Designing a minibinder for a YgjP-like metallopeptidase domain

The target is a YgjP-like metallopeptidase domain-containing protein from Bacillota, and the sequence shown may be one domain of it. Its site combines an exposed strand, neighboring helices bearing aromatic side chains, and loops rich in arginine and lysine.

Target sequence: MHNYTLIRSKRRTISLRIAQNCDVIVRAPLFCSKITIDKFVADHESWIEKHIKIKKNEPSIEELTKEQIKCLKIKAKKELTEKTRIYSEKIGLYPAYVKITSASRRFGSCTQKNGICYSYRLMLYPEKAIDYVVVHELCHLKHKNHQKPFYDLVKMHMPDYKQRDKLLKTATRIP

Starting binder, 78 residues: MSLFDILFFLINGDPDVDDIFDELEKEFYEENEDGDDEDFLNYIMDYEPTDEQFEKIKKFFEKNKEQFEDIGLIEVFL

Computed backbone of the complex, before any changes:
Amino acid sequence: MHNYTLIRSKRRTISLRIAQNCDVIVRAPLFCSKITIDKFVADHESWIEKHIKIKKNEPSIEELTKEQIKCLKIKAKKELTEKTRIYSEKIGLYPAYVKITSASRRFGSCTQKNGICYSYRLMLYPEKAIDYVVVHELCHLKHKNHQKPFYDLVKMHMPDYKQRDKLLKTATRIP
Amino acid sequence: MSLFDILFFLINGDPDVDDIFDELEKEFYEENEDGDDEDFLNYIMDYEPTDEQFEKIKKFFEKNKEQFEDIGLIEVFL
């Protein structure tokens, strides 16, 4: 039976996950017995071994090192802040702040506080795609959804936005 | 393809949960600018959903159970 990290919290599920570093992590309800948890882990021993092996055999070659990521974040902060300023003046919509994150789910986001966050990964794409994401997030200052008025606003300021969006979808997200 | 790529692809393809996780992502990165995907995953795994959110998340997980198991996540609803 594998050693595992047990995290107890207020939850309604038992969760078993193999972390990137091959740690076996179990999350369980506060009152779930240790016996029940031990049996759950024992019942999944083969699955655990399989996925530890998969994680160990994942390519050790990352496209980006920690120092390359640091450099990309610095570049992103400088360039995306400037692009945001330029497009803000053209569109007449001004964010409260600009932040650079490591998000991989989306290239950009706009919060209810009118802050805009960009993933540093955006800097790996052609400038036309970068500009589209900037305009897209600025338009969210006016429309907090993806309904027709939002896309009408995007199209008003960037008529070719569909072509630019394709550039984001056809490239590998992480080089 | 990483665990996070597959997980987030599944989330983005499900309108019932996309809004939930979109708001969680915005909240996480607003306060955790230097966080990474693993930090975000831990954030969502520690999140306590409302009863309405829980039912949507449960249906999402059950619909995609095999895919989640293939990428290294097993979730058992009690």

Every structure here is computed, and every gain, loss or tie in binding is a prediction rather than a measurement. Each trial changes the parent sequence, meaning the best binder so far.

Trial 1. Asp18, in the binder's second helix, forms a salt bridge with target Arg105. Should Asp18Asn be avoided? Result: No, it boosts predicted binding and joins the parent sequence. The neutral asparagine has no steady partner, and binder Lys26 loses its contacts with target Ser109 and Cys110. These losses do not explain the gain.

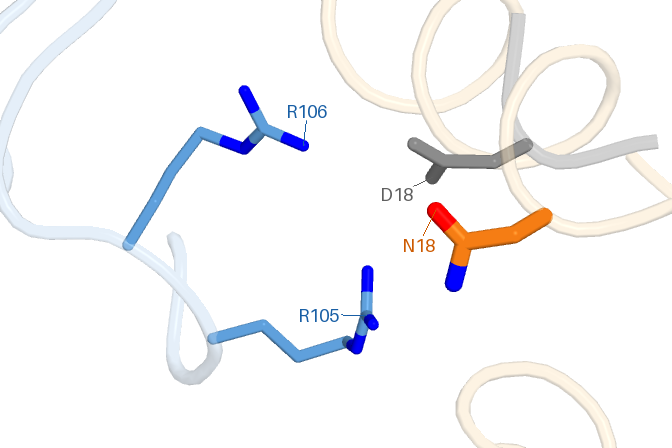
Asp18Asn near target Arg105 and Arg106, with the old side chain gray, the new one orange and target residues blue. Throughout, dashed lines are the polar contacts of just the one model drawn; only those that persist from model to model count as bonds in the text.

Trial 2. Binder loop residue Glu33 rests against target Lys99 and hydrogen-bonds to the Ile100 backbone. In the binder's third helix, Asp37 hydrogen-bonds to target Ser104, and Asn42 to target Arg17 and Arg27. Is binding enhanced by Glu33Asp, Asp37Gln and Asn42Asp together? Result: No, predicted binding is greatly diminished, and the parent sequence stands. Asp42 forms salt bridges with both arginines, but the shorter Asp33 loses the backbone bond and Gln37 only grazes Ser104. The lost bonds may outweigh the new bridges, though no single change can be blamed.

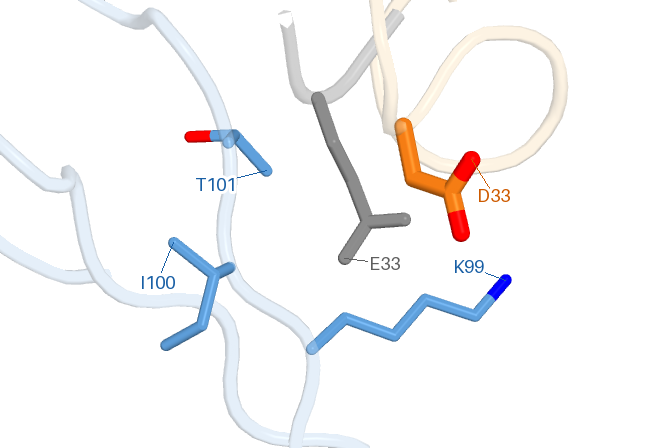
Glu33Asp beside target Lys99, Ile100 and Thr101.

Trial 3. Phe8, in the binder's first helix, lies against target Arg105, and Glu38, in its third, pairs with target Arg17. Glu75, on the binder's strand, pairs with target Arg11 and hydrogen-bonds to Thr13 and Ser15. Is it true that Phe8Tyr, Glu38Asn and Glu75Arg would leave binding unaffected? Result: No, binding is predicted to drop, so none is kept. Tyr8 still meets Arg105, but Asn38 scarcely reaches Arg17, and Arg75 puts a positive charge beside Arg11. Poorer charge matching is a plausible cause.

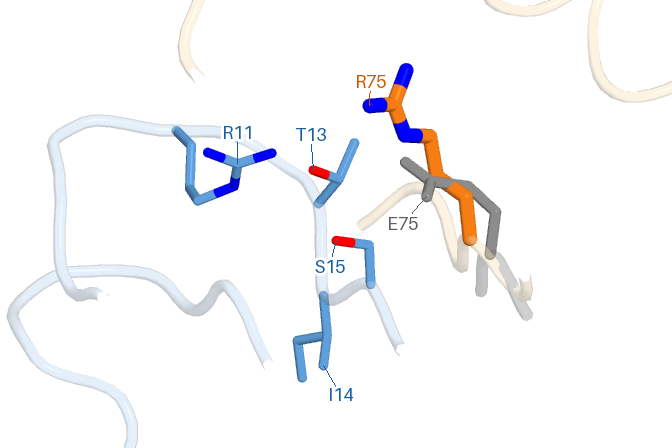
Glu75Arg beside target Arg11, Thr13, Ile14 and Ser15.

Trial 4. Leu3, in the binder's first helix, has no steady contact with the target. Does Leu3Ser make the association less stable? Result: No, the modelled association becomes more stable, and the change is carried forward. Ser3 hydrogen-bonds to target Lys55, so the likely benefit is a small polar group finding a partner where a hydrophobic one had none.

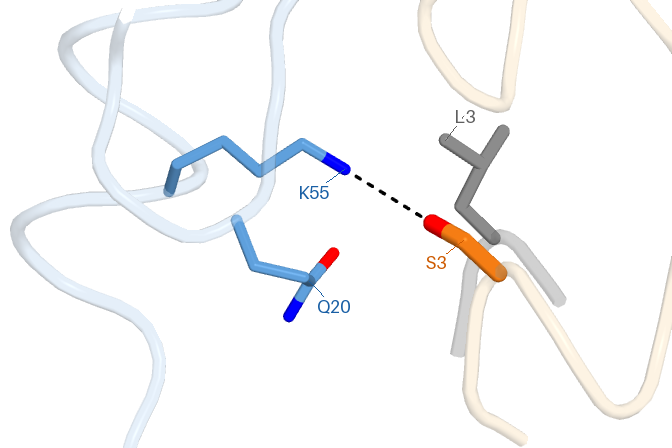
Leu3Ser with target Gln20 and Lys55.

Trial 5. Near the binder's amino terminus, Ser2 touches target Ile61, while first-helix Phe9 has no steady partner. Glu25, in the second helix, forms salt bridges with target Arg105 and Arg106. What would you expect from Ser2Asn, Phe9Lys and Glu25Ile together? Result: Expect stronger binding, probably, and all three enter the parent sequence. Asn2 meets target Glu58, Lys9 brushes target Thr172, and Ile25 lies against Arg106. Binder Ser3 gains a hydrogen bond to Glu58, while binder Asp5 and Glu33 gain salt bridges to target Arg105 and Lys99, respectively. The benefit may come from this wider rearrangement and cannot be assigned to one change.

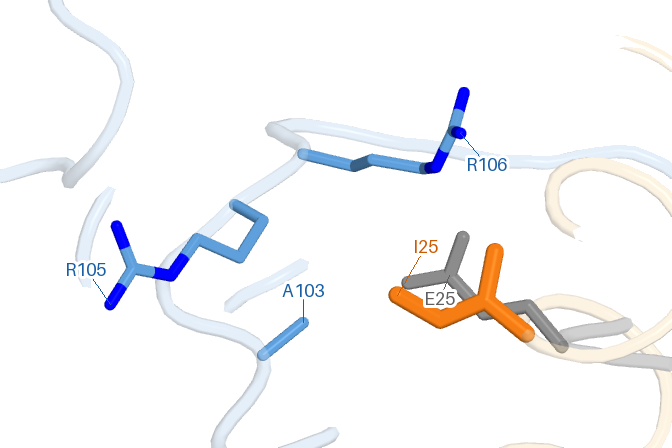
Glu25Ile with target Ala103, Arg105 and Arg106.

Trial 6. Binder Asn2, just ahead of the first helix, now rests on target Glu58. How does the Asn2Thr variant bind compared with the parent sequence? Result: It is predicted to bind about as well, and Asn2 stays. Threonine only skims target Glu58 and Ile61, suggesting that close packing here contributes little.

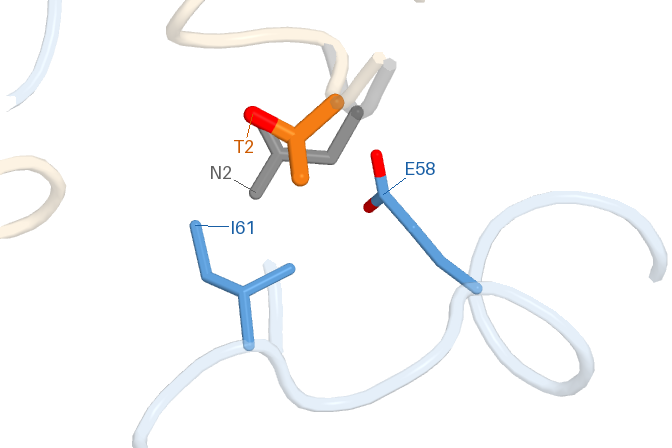
Asn2Thr near target Glu58 and Ile61.

Trial 7. Asp5, in the binder's first helix, forms a salt bridge with target Arg105. Should Asp5Glu be avoided? Result: Yes, computed binding drops, so Asp5 remains. Glu5 loses the bridge and makes only glancing contact with target Ile61 and Arg105. The charge is the same, but the extra methylene probably puts it out of position.

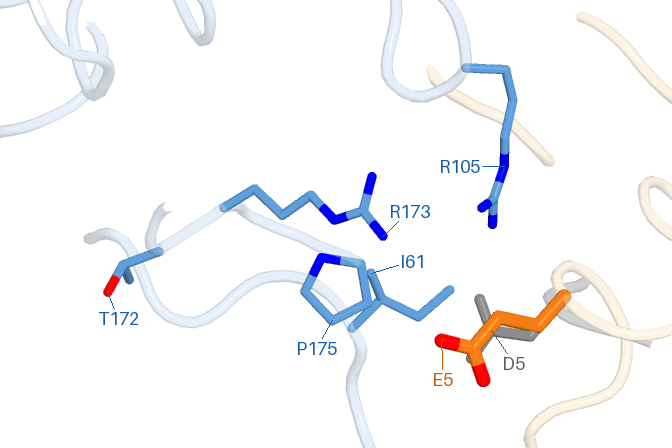
Asp5Glu among target Ile61, Arg105, Thr172, Arg173 and Pro175.

Trial 8. Binder Asn18 has no steady partner, loop residue Asp34 pairs with target Lys73, and third-helix Asp46 pairs with target Arg27. Is binding enhanced by Asn18Asp, Asp34Gln and Asp46Trp? Result: No, predicted binding is sharply diminished, and the set is discarded. Asp18 regains its bridge to target Arg105, and Trp46 lies along target Ser9, Lys10 and Arg11, with a backbone bond to Arg12. However, the bridges to Lys73 and Arg27 from positions 34 and 46 vanish, and binder Ser3 loses its bond to target Lys55. These losses may contribute, but their shares cannot be separated.

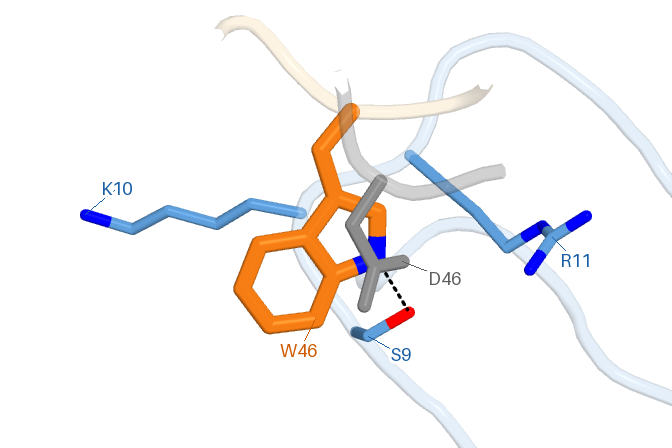
Asp46Trp beside target Ser9, Lys10 and Arg11, with the old binder superimposed on the new pose.

Trial 9. Asp70, in the binder's fourth helix, hardly reaches target His51, while binder Glu75 engages target Arg11 and Thr13. The binder's last residue, Leu78, nestles among target Arg12, Thr13, Ile14 and Pro29. Is it true that Asp70Glu, Glu75Ala and Leu78Ala would leave binding unaffected? Result: Yes, predicted binding is essentially unaffected, and the parent sequence is retained. Glu70 bonds through its backbone to His51, Ala75 touches target Ser15, and Ala78 sheds most of the packing but keeps a backbone bond to Arg12. Backbone pairing may matter more than side chains here, although gains and losses could also cancel.

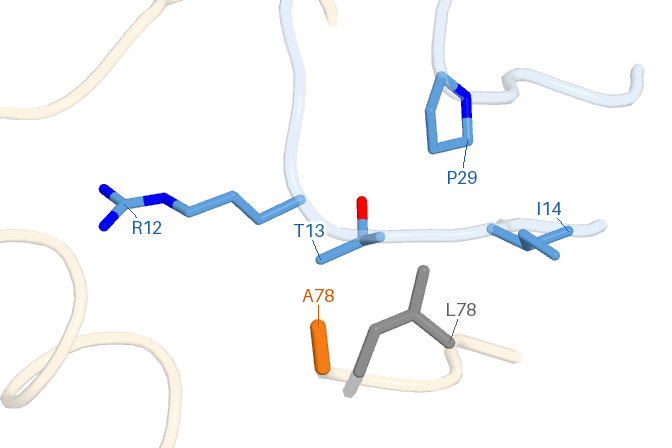
Leu78Ala with target Arg12, Thr13, Ile14 and Pro29.

Trial 10. Binder Lys9 brushes target Thr172, binder Ile25 leans on target Arg106, and fourth-helix Ile71 bonds through its backbone to target Lys55. Do Lys9Gln, Ile25Asp and Ile71Tyr make the association less stable? Result: Yes, the modelled association becomes less stable, and none is adopted. Gln9 has no steady partner, Tyr71 keeps the backbone bond, and Asp25 bridges to target Arg105 and Arg106. Meanwhile, binder Ser3 loses hydrogen bonds to target Lys55 and Glu58, which may cost more than the bridges return.

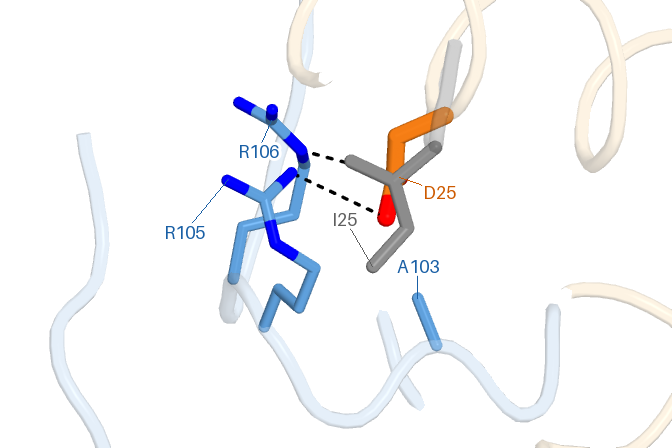
Ile25Asp with target Ala103, Arg105 and Arg106.

Trial 11. Phe77, on the binder's strand, sits against target Thr13. What would you expect from Phe77Tyr? Result: Expect roughly unchanged binding, so Phe77 stays. Tyrosine keeps the same contact, and its added hydroxyl appears to offer nothing further.

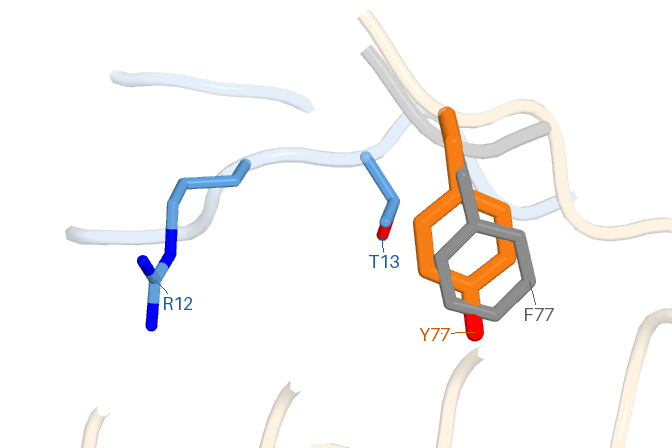
Phe77Tyr beside target Arg12 and Thr13.

Trial 12. In the binder's first helix, Phe8 lies against target Arg105. How does the Phe8Ile variant bind compared with the parent sequence? Result: It is predicted to bind far more weakly and is set aside. Ile8 scarcely reaches Arg105, and binder Glu33 loses its bridge to target Lys99. A flat ring probably suits arginine's planar guanidinium group better than a branched side chain does, consistent with tyrosine preserving this contact in trial 3.

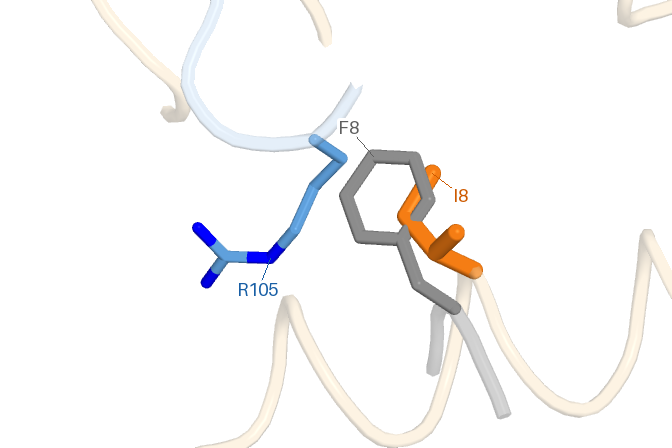
Phe8Ile beside target Arg105.

Trial 13. Gly72, in the loop before the binder's strand, makes a backbone-to-backbone hydrogen bond with target Ile18. Should Gly72Thr be avoided? Result: Yes, predicted binding drops steeply, and glycine remains. Thr72 keeps the bond and adds contact with target Ile18 and His51, but binder Asn2 and Ser3 lose contacts at target Glu58 and Lys55. A branched residue may strain this turn or displace the binder's amino terminus.

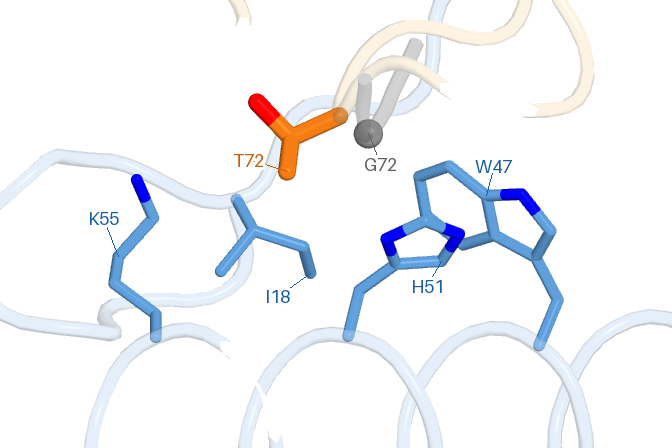
Gly72Thr among target Ile18, Trp47, His51 and Lys55.

Trial 14. Ser3, in the binder's first helix, hydrogen-bonds to target Lys55 and Glu58. Is binding enhanced by Ser3Asp? Result: No, computed binding is diminished, and serine is kept. Asp3 forms a salt bridge with Lys55 but brings its negative charge close to Glu58. A neutral hydroxyl probably serves these oppositely charged neighbors better.

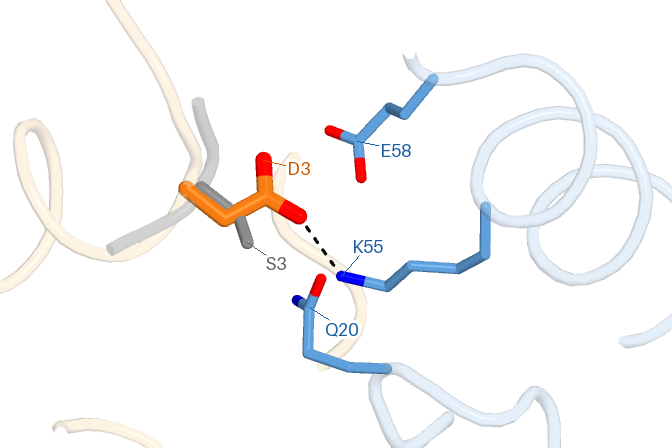
Ser3Asp with target Gln20, Lys55 and Glu58.

Trial 15. Glu75, on the binder's strand, pairs with target Arg11 and hydrogen-bonds to Thr13. Is it true that Glu75Ile would leave binding unaffected? Result: Yes, predicted binding is about the same, and the parent sequence stands. Ile75 rests on Thr13 without either polar interaction, suggesting that both are dispensable.

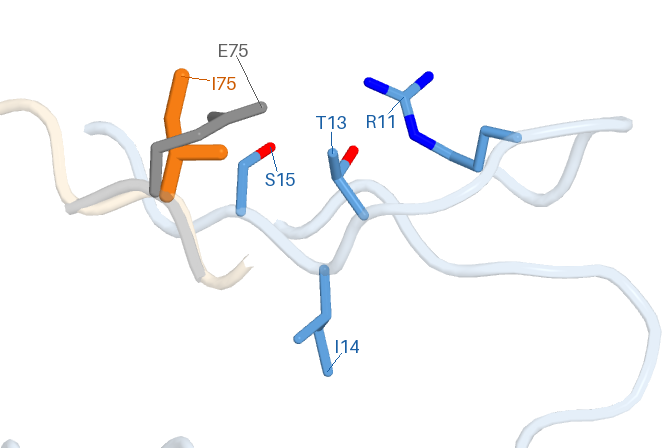
Glu75Ile beside target Arg11, Thr13, Ile14 and Ser15.

The best design overall comes from trial 5 and carries Ser2Asn, Leu3Ser, Phe9Lys, Asp18Asn and Glu25Ile. It is predicted to bind far better than the starting binder, with a confidently modelled interface.

Final sequence: MNSFDILFKLINGDPDVNDIFDELIKEFYEENEDGDDEDFLNYIMDYEPTDEQFEKIKKFFEKNKEQFEDIGLIEVFL

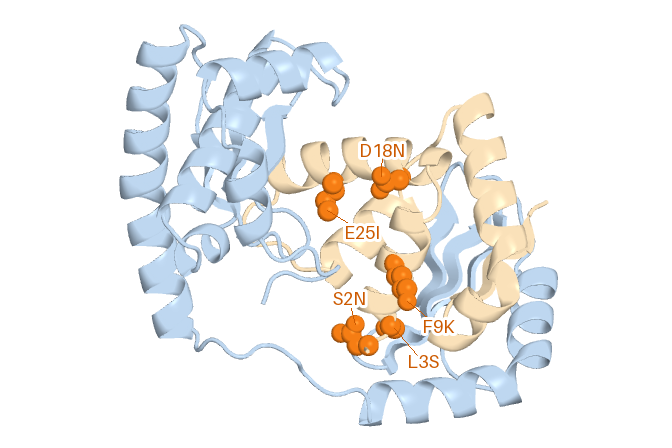
The final complex, with the target pale blue, the binder pale orange and side chains that differ from the start as orange spheres.

What, then, does this target want from a binder? The predictions favor pairing with its exposed strand, through backbone bonds from binder Gly72, Ile74, Val76 and Leu78 to target Ile18, Leu16, Ile14 and Arg12. Binder Ile74, never varied, adds hydrophobic contact with target Phe40, His44 and Trp47. Position 72 favors glycine over threonine, whereas 75 tolerates isoleucine and 77 tyrosine.

In the binder's first two helices, the predictions favor a small neutral hydroxyl at 3, the short acid aspartate at 5, an aromatic ring at 8 and asparagine over aspartate at 18. They also lean toward isoleucine at 25 and acids at 33, 34, 37, 38 and 46 facing the target's basic residues, though that evidence comes only from combined changes. They argue against placing like charges together, as at binder position 3 and possibly 75, and against adding salt bridges at the expense of existing contacts, even on so positive a surface.